# Mutating a minibinder against a bacterial HIT family protein

A leucine on one helix of the target, a bacterial HIT family protein, stands out in this site: three side chains of the starting 74-residue minibinder converge on it. All structures and binding outcomes here are computed, and none has been checked by experiment.

Target sequence: MTKEKGFLLNKKILNDTKLICDLPLCKFLLMNDSNYPWFILVPKRPNIIELFDLSKEERNQLDNEIYEVSKFINDSFKADKINIASLGNIVSQFHIHVIARFSNDKAWPEAVWGKFPSKNYNPSELKIILNKFRNFSEKFKINSI

Starting binder: SEEARERLFNRGLAAFKSGQLLAYVATLSPDQQQELQTLIQMAGWDAEDPDEKSLLARFMDGFMDAADEDARRQ

Computed backbone of the complex, before any changes:
Amino acid sequence: MTKEKGFLLNKKILNDTKLICDLPLCKFLLMNDSNYPWFILVPKRPNIIELFDLSKEERNQLDNEIYEVSKFINDSFKADKINIASLGNIVSQFHIHVIARFSNDKAWPEAVWGKFPSKNYNPSELKIILNKFRNFSEKFKINSI
Amino acid sequence: SEEARERLFNRGLAAFKSGQLLAYVATLSPDQQQELQTLIQMAGWDAEDPDEKSLLARFMDGFMDAADEDARRQ
Repeated sequence: MTKEKGFLLNKKILNDTKLICDLPLCKFLLMNDSNYPWFILVPKRPNIIELFDLSKEERNQLDNEIYEVSKFINDSFKADKINIASLGNIVSQFHIHVIARFSNDKAWPEAVWGKFPSKNYNPSELKIILNKFRNFSEKFKINSI
Repeated sequence: SEEARERLFNRGLAAFKSGQLLAYVATLSPDQQQELQTLIQMAGWDAEDPDEKSLLARFMDGFMDAADEDARRQ
């Protein structure tokens, strides 16, 4: 855990999301917008603004976590597409969006940003979606890198 | 453990209410600071009373300020 010293989630990310679980490198988070199955990965490293601030080993692990998250989300939600993006114009802490998209979703075929007001999960919706991931971290052999 | 998590949260909230949050946060390991951040977030999501939500939002703000100050002193 020494490599995680000084890491905390940005306040806006924290306010907008719910923790699903910890992965070996990332916090795996659910965006509080029930219009889309929308997830965020944040590497547990201090002072990471851009992808190139991560070491080669960290980037390799990030790639694996993006793979596992995106494939699981695709299969669990029967997505038509997965959108993967890193923007960071509002929140500079480096994070990756992984979004299940459907040809009938509200924003299709456009990106989800700025299209519709977010809609909070109610408690029962939140319980259902978090339960899909209750054993997800078991896909990884280690607790941290 | 659940008991350890409750102690962490309850002590943090008490420290916040008494103006001692920086001193408390400075005693925490980095892992404990991350855990406390998560516990405050979870409590805020779970709270139904608007006054309680407001308190937890202020607690989170205070925690973030204290953690930033602790990091600067390192």

That leucine is target Leu14, met by Gln37 and Gln41 from binder helix 3 and Met60 from helix 4. Each round mutates the parent sequence, meaning the best binder so far.

## Round 1: aspartate in place of Gln34

Binder Gln34, on helix 3, rests against target Phe7. In silico, the variant's affinity falls far below the parent sequence's. No reliable binding pose emerges, so the cause is unclear; the shorter side chain may lose Phe7 without enough in return.

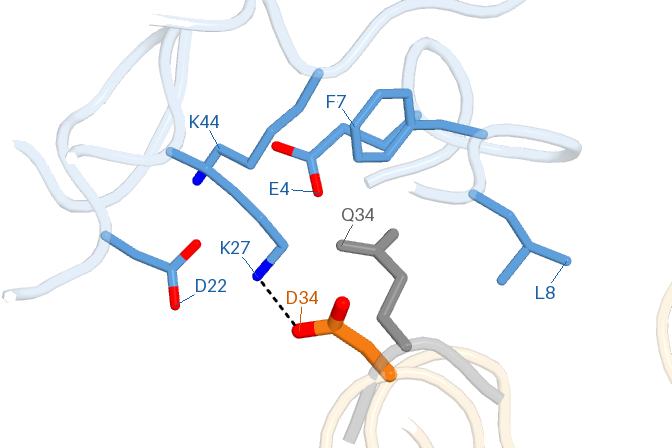
Aspartate in place of Gln34 near target Phe7 and Lys27, with the old side chain gray, the new one orange and target residues blue. These views use one predicted model apiece and draw its polar contacts as dashes; the description keeps to bonds found in a majority of the models.

## Round 2: glutamates in place of Gln37 and Thr38

On helix 3, binder Gln37 lies against target Leu8, Leu9 and Leu14 and hydrogen-bonds to the Leu9 backbone, while binder Thr38 touches target Leu19. What the pair produces is much weaker predicted binding. The binder cannot be placed with confidence. Burying charge among leucines may be costly, though neither mutation is isolated.

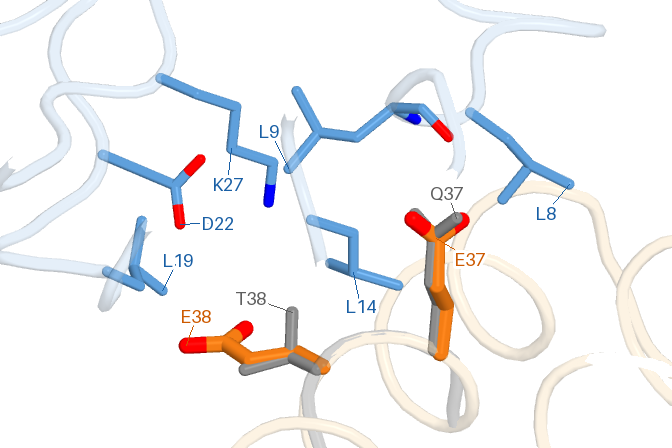
Glutamates in place of Gln37 and Thr38, overlaid on the parent pose near target Leu9, Leu14 and Leu19.

## Round 3: methionine in place of Gln37

Binder Gln37 combines leucine packing with its bond to target Leu9. The variant is predicted to bind far more weakly than the parent sequence. Its pose is uncertain. Methionine suits leucines but cannot replace the amide's hydrogen bond, which suggests that this bond matters.

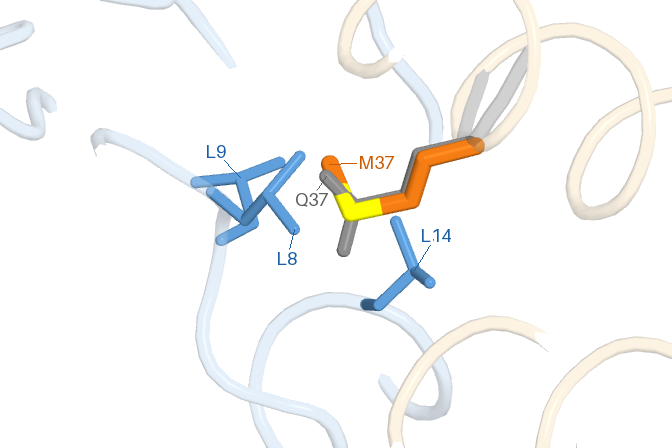
Methionine in place of Gln37, overlaid on the parent pose near target Leu8, Leu9 and Leu14.

## Round 4: phenylalanine in place of Gln37, isoleucine in place of Phe63

Binder Phe63, on helix 4, shares target Leu8 with Gln37. We'd expect this variant to bind much more weakly than the parent sequence. No dependable complex is found. The lost backbone bond is again a suspect, alongside altered packing around Leu8.

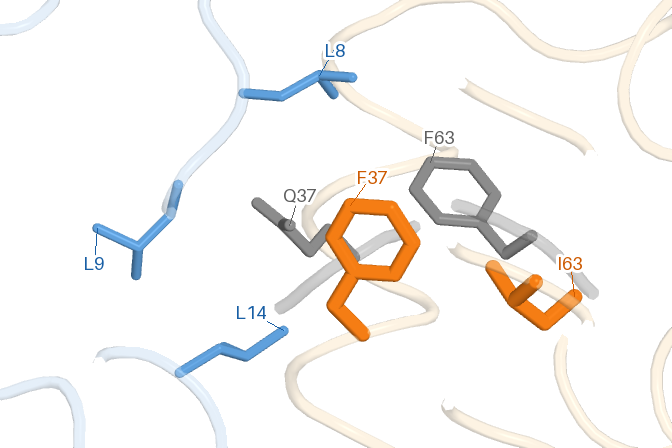
Phenylalanine in place of Gln37 and isoleucine in place of Phe63, near target Leu8, Leu9 and Leu14.

## Round 5: tyrosine in place of Gln34, leucine in place of Met60

Binder Gln34 and Met60 touch target Phe7 and Leu14, respectively. Against the parent sequence, the mutations are predicted to leave a poorer binder. The docking is unresolved; either the bulky ring or the branched leucine could fit badly.

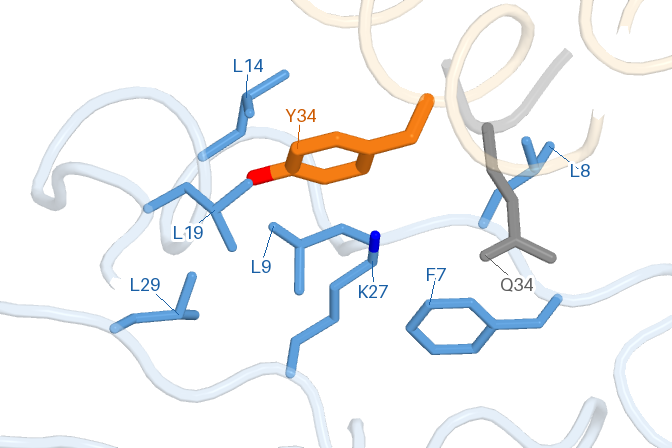
Tyrosine in place of Gln34, near target Phe7, Leu8 and Lys27.

## Round 6: asparagine in place of Asp31, phenylalanine in place of Met64

Binder Asp31, on helix 3, touches target Met1 and sits near the like-charged Glu4. Binder Met64, on helix 4, grazes target Leu9. Adding these mutations should make binding much weaker. There is no trustworthy pose to inspect, but crowding by the rigid ring might outweigh any relief of repulsion.

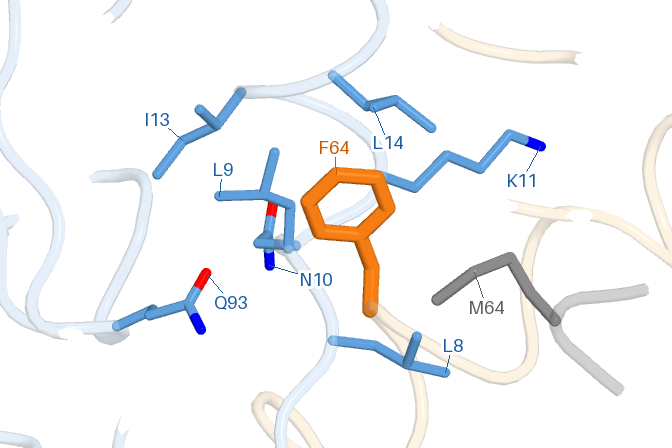
Phenylalanine in place of Met64, overlaid on the parent pose near target Leu9, Lys11 and Leu14.

## Round 7: glutamine in place of Asn10, alanine in place of Leu56

Neither binder Asn10 (helix 1) nor Leu56 (helix 4) makes lasting contact with the target. In silico, affinity is about on par with the parent sequence's. The new residues also stay off the interface, which probably explains why. The starting design remains the parent sequence.

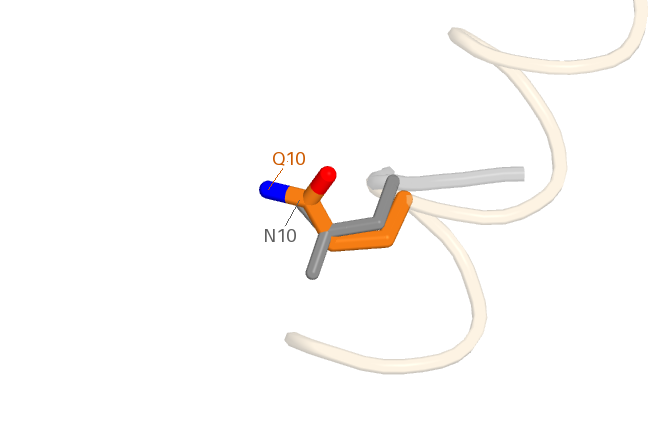
Glutamine in place of Asn10, with no target residue close enough to draw.

## Round 8: glutamate in place of Gln34, tyrosine in place of Asp70

Binder Gln34 leans on target Phe7, while Asp70, on binder helix 4, has no steady partner. What these mutations produce is much tighter predicted binding, and both carry forward.

Glu34 keeps the Phe7 contact and forms a salt bridge with target Lys27, despite the acidic target Asp22 nearby. Binder Thr38 gains a hydrogen bond to the same lysine, and binder Asp31 leaves target Met1. Tyr70 stays off the target, so the salt bridge is the likelier cause, although glutamate is not tested alone.

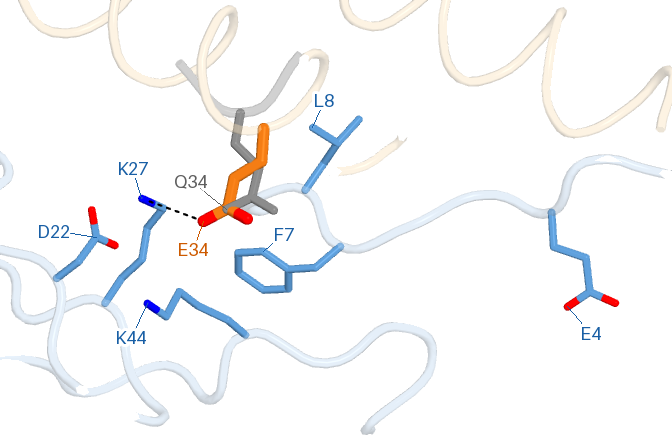
Glutamate in place of Gln34, near target Phe7, Asp22 and Lys27.

## Round 9: serine in place of Pro30, phenylalanine in place of Glu34

Binder Pro30, on helix 3, brushes target Lys3, Glu4 and Gly6, and binder Glu34 pairs with target Lys27. This binder is modelled as binding far more weakly than the parent sequence. Its placement is unreliable. Phenylalanine cannot form the salt bridge, and serine may also alter the start of the helix.

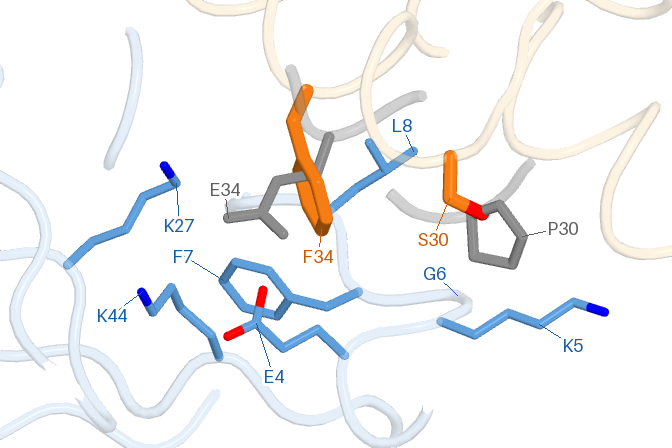
Serine in place of Pro30 and phenylalanine in place of Glu34, near target Gly6, Phe7 and Lys27.

## Round 10: arginine in place of Glu34

Binder Glu34 contacts target Phe7 and Lys27. For the arginine variant, we'd expect binding far weaker than the parent sequence's. No convincing pose appears. Reversing the charge plausibly turns attraction to Lys27 into repulsion, which target Asp22 does not seem to offset.

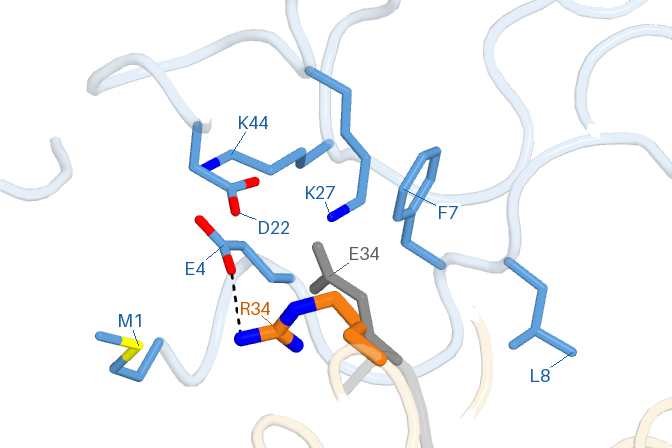
Arginine in place of Glu34, near target Phe7, Asp22 and Lys27.

## Round 11: glutamine in place of Met42

Binder Met42, on helix 3, only skims target Lys18. Against the parent sequence, glutamine is predicted to give a better binder, and it is kept. Gln42 touches Lys18 just as lightly, so the contacts do not explain the gain.

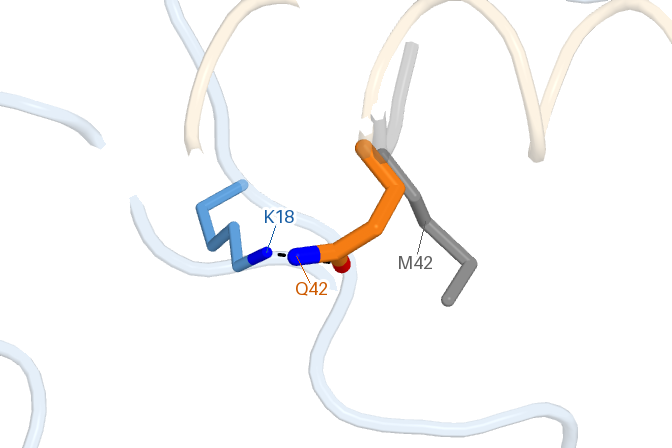
Glutamine in place of Met42, beside target Lys18.

## Round 12: leucine in place of Gln41, tyrosine in place of Arg72

Binder Gln41 sits against target Leu14 and hydrogen-bonds to the backbones of Leu14 and Thr17. Binder Arg72, on helix 4, lies off the interface. Adding these mutations should make binding much weaker.

Leu41 retains the packing but loses both bonds, and Tyr72 makes no steady contact. A new salt bridge from binder Asp46 to target Lys18 does not compensate, probably because the backbone bonds are worth more.

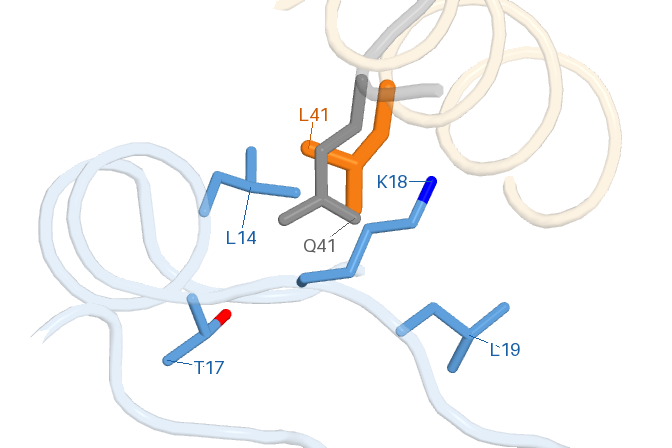
Leucine in place of Gln41, near target Leu14 and Thr17.

## Round 13: aspartates in place of Glu34 and Thr38

Binder Glu34 and Thr38 both engage target Lys27, and Glu34 also covers target Phe7. In silico, affinity improves over the parent sequence, and both mutations carry forward.

Both aspartates form salt bridges with Lys27, although both lie near target Asp22. The Phe7 contact goes, but Asp38 settles against target Leu19, whose backbone gains a hydrogen bond with binder Gln41. Asp34 alone fares badly in round 1, so its value seems to depend on context, perhaps on the second carboxylate one helical turn away.

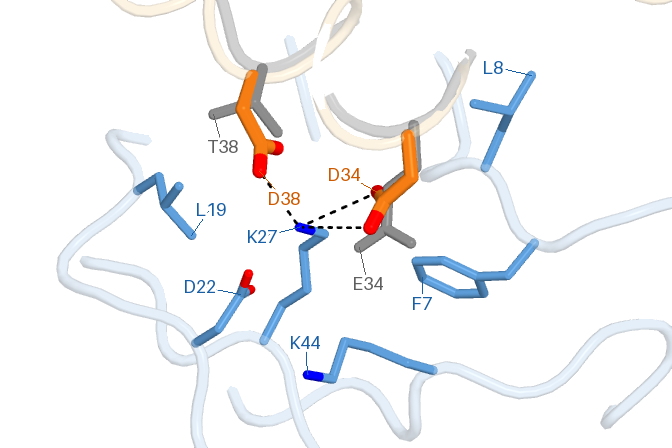
Aspartates in place of Glu34 and Thr38, near target Leu19, Asp22 and Lys27.

## Round 14: leucine in place of Asp34, isoleucine in place of Gln37

Binder Asp34 pairs with target Lys27, and binder Gln37 bonds to the target's Leu9 backbone. What the mutations produce is far weaker predicted binding. The model settles on no clear pose, plausibly because neither hydrocarbon side chain can supply the polar contact it replaces.

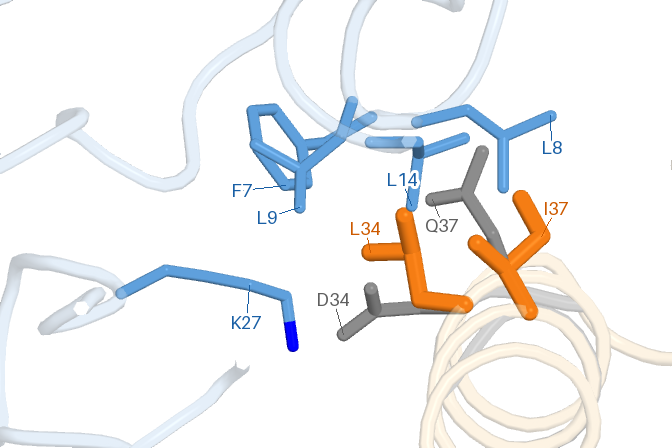
Leucine in place of Asp34 and isoleucine in place of Gln37, overlaid on the parent pose near target Leu9 and Lys27.

## Round 15: histidine in place of Asp34, asparagine in place of Asp61

Binder Asp34 bridges to target Lys27, and Asp61, on binder helix 4, to target Lys11. This binder is predicted to bind more weakly than the parent sequence.

His34 touches target Phe7 and hydrogen-bonds to Lys27, while Asn61 hardly reaches Lys11. Binder Asp38 and Gln41 both lose their hold on target Leu19. Giving up two salt bridges is the likely cost, with each one's share unknown.

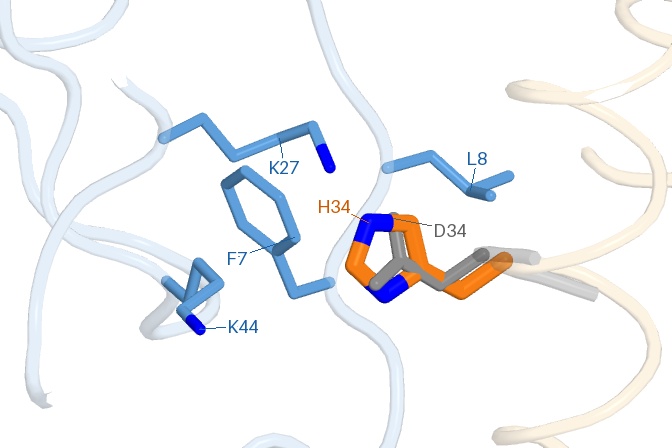
Histidine in place of Asp34, near target Phe7 and Lys27.

## Round 16: asparagine in place of Gln41, isoleucine in place of Phe63

Binder Gln41 bonds to the target backbone at Leu14, Thr17 and Leu19, and binder Phe63 covers target Leu8. We'd expect binding much weaker than the parent sequence's. The bound arrangement is uncertain. Asparagine may be too short to reach the backbone, but Ile63 also features in round 4's loss and could be responsible.

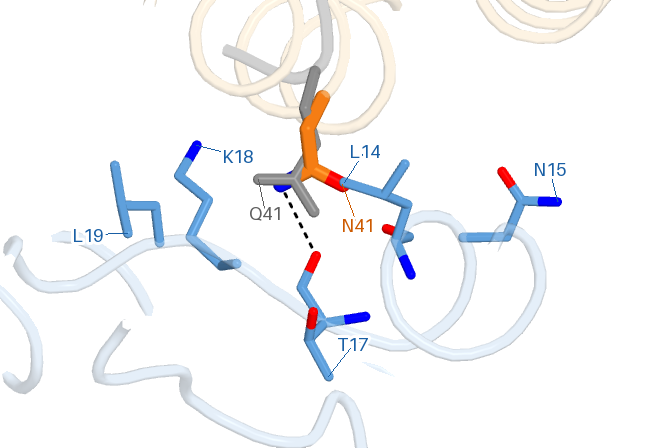
Asparagine in place of Gln41, near target Leu14, Thr17 and Leu19.

## Round 17: aspartate in place of Gln42, tyrosine in place of Ala71

Binder Gln42 grazes target Lys18, and Ala71, on binder helix 4, has no stable contact. Against the parent sequence, the pair is predicted to leave a poorer binder.

Asp42 gains a salt bridge with Lys18 and Tyr71 meets target Lys5, while binder Gln41 loses its bond to target Leu19. These contacts do not clearly explain the decline.

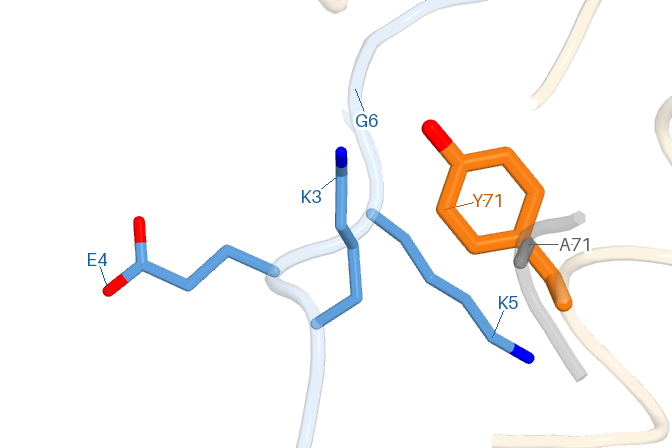
Tyrosine in place of Ala71, near target Glu4 and Lys5.

## Round 18: glutamate in place of Gln20, histidine in place of Gln41

Binder Gln20, on helix 2, is off the interface, whereas Gln41 grips the target backbone. Adding these mutations should make binding about the same, and the parent sequence is retained.

Glu20 finds no partner. His41 loses the bond to target Leu19 but keeps those to Leu14 and Thr17, and lies against Leu14 and Lys18. Its ring nitrogens can apparently stand in for the amide.

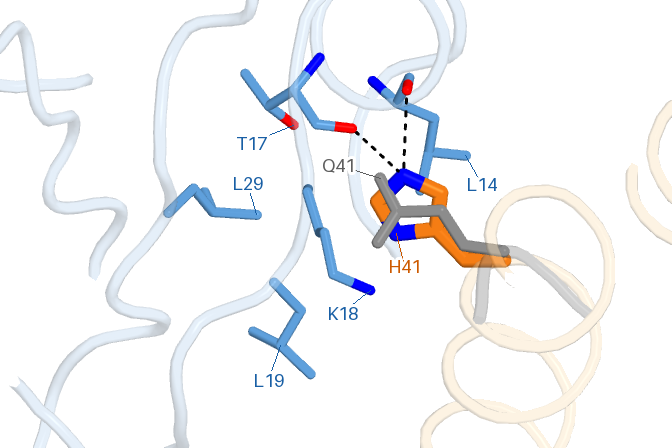
Histidine in place of Gln41, near target Leu14, Thr17 and Lys18.

## The resulting binder

The best design comes from round 13: SEEARERLFNRGLAAFKSGQLLAYVATLSPDQQDELQDLIQQAGWDAEDPDEKSLLARFMDGFMDAADEYARRQ

It carries Asp34, Asp38, Gln42 and Tyr70, has a confidently modelled interface, and is predicted to bind far better than the starting design.

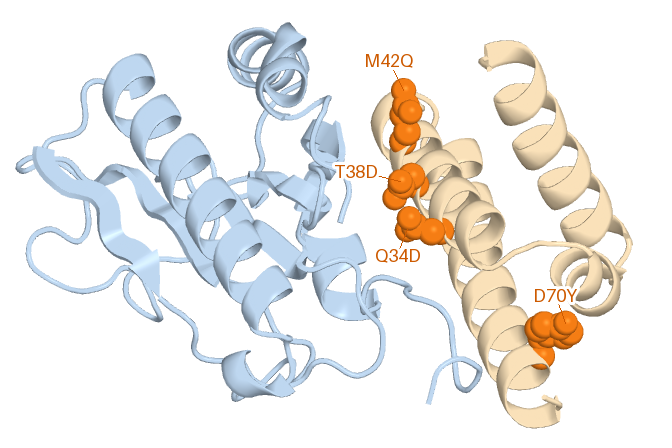
The final complex, with the target pale blue, the binder pale orange and side chains that differ from the start as orange spheres.

## What this target wants

The predictions favor polar side chains that reach the target's backbone among its leucines: glutamine at binder position 37, and glutamine or histidine at 41. They also favor acids facing target Lys27, best supplied by aspartates at both 34 and 38.

Around these, binder Asp61 pairs with target Lys11, while binder Met60 and Phe63 cover target Leu14 and Leu8. All three seem worth keeping, though none is mutated alone. Binder Trp45, never varied, bonds to the target's Thr17 backbone and contacts its Lys18, Asn32 and Leu126.

The predictions argue against hydrophobic replacements at binder positions 37 and 41, a positive charge or aromatic ring at 34, and assuming that an extra salt bridge to target Lys18 will be enough to improve a design.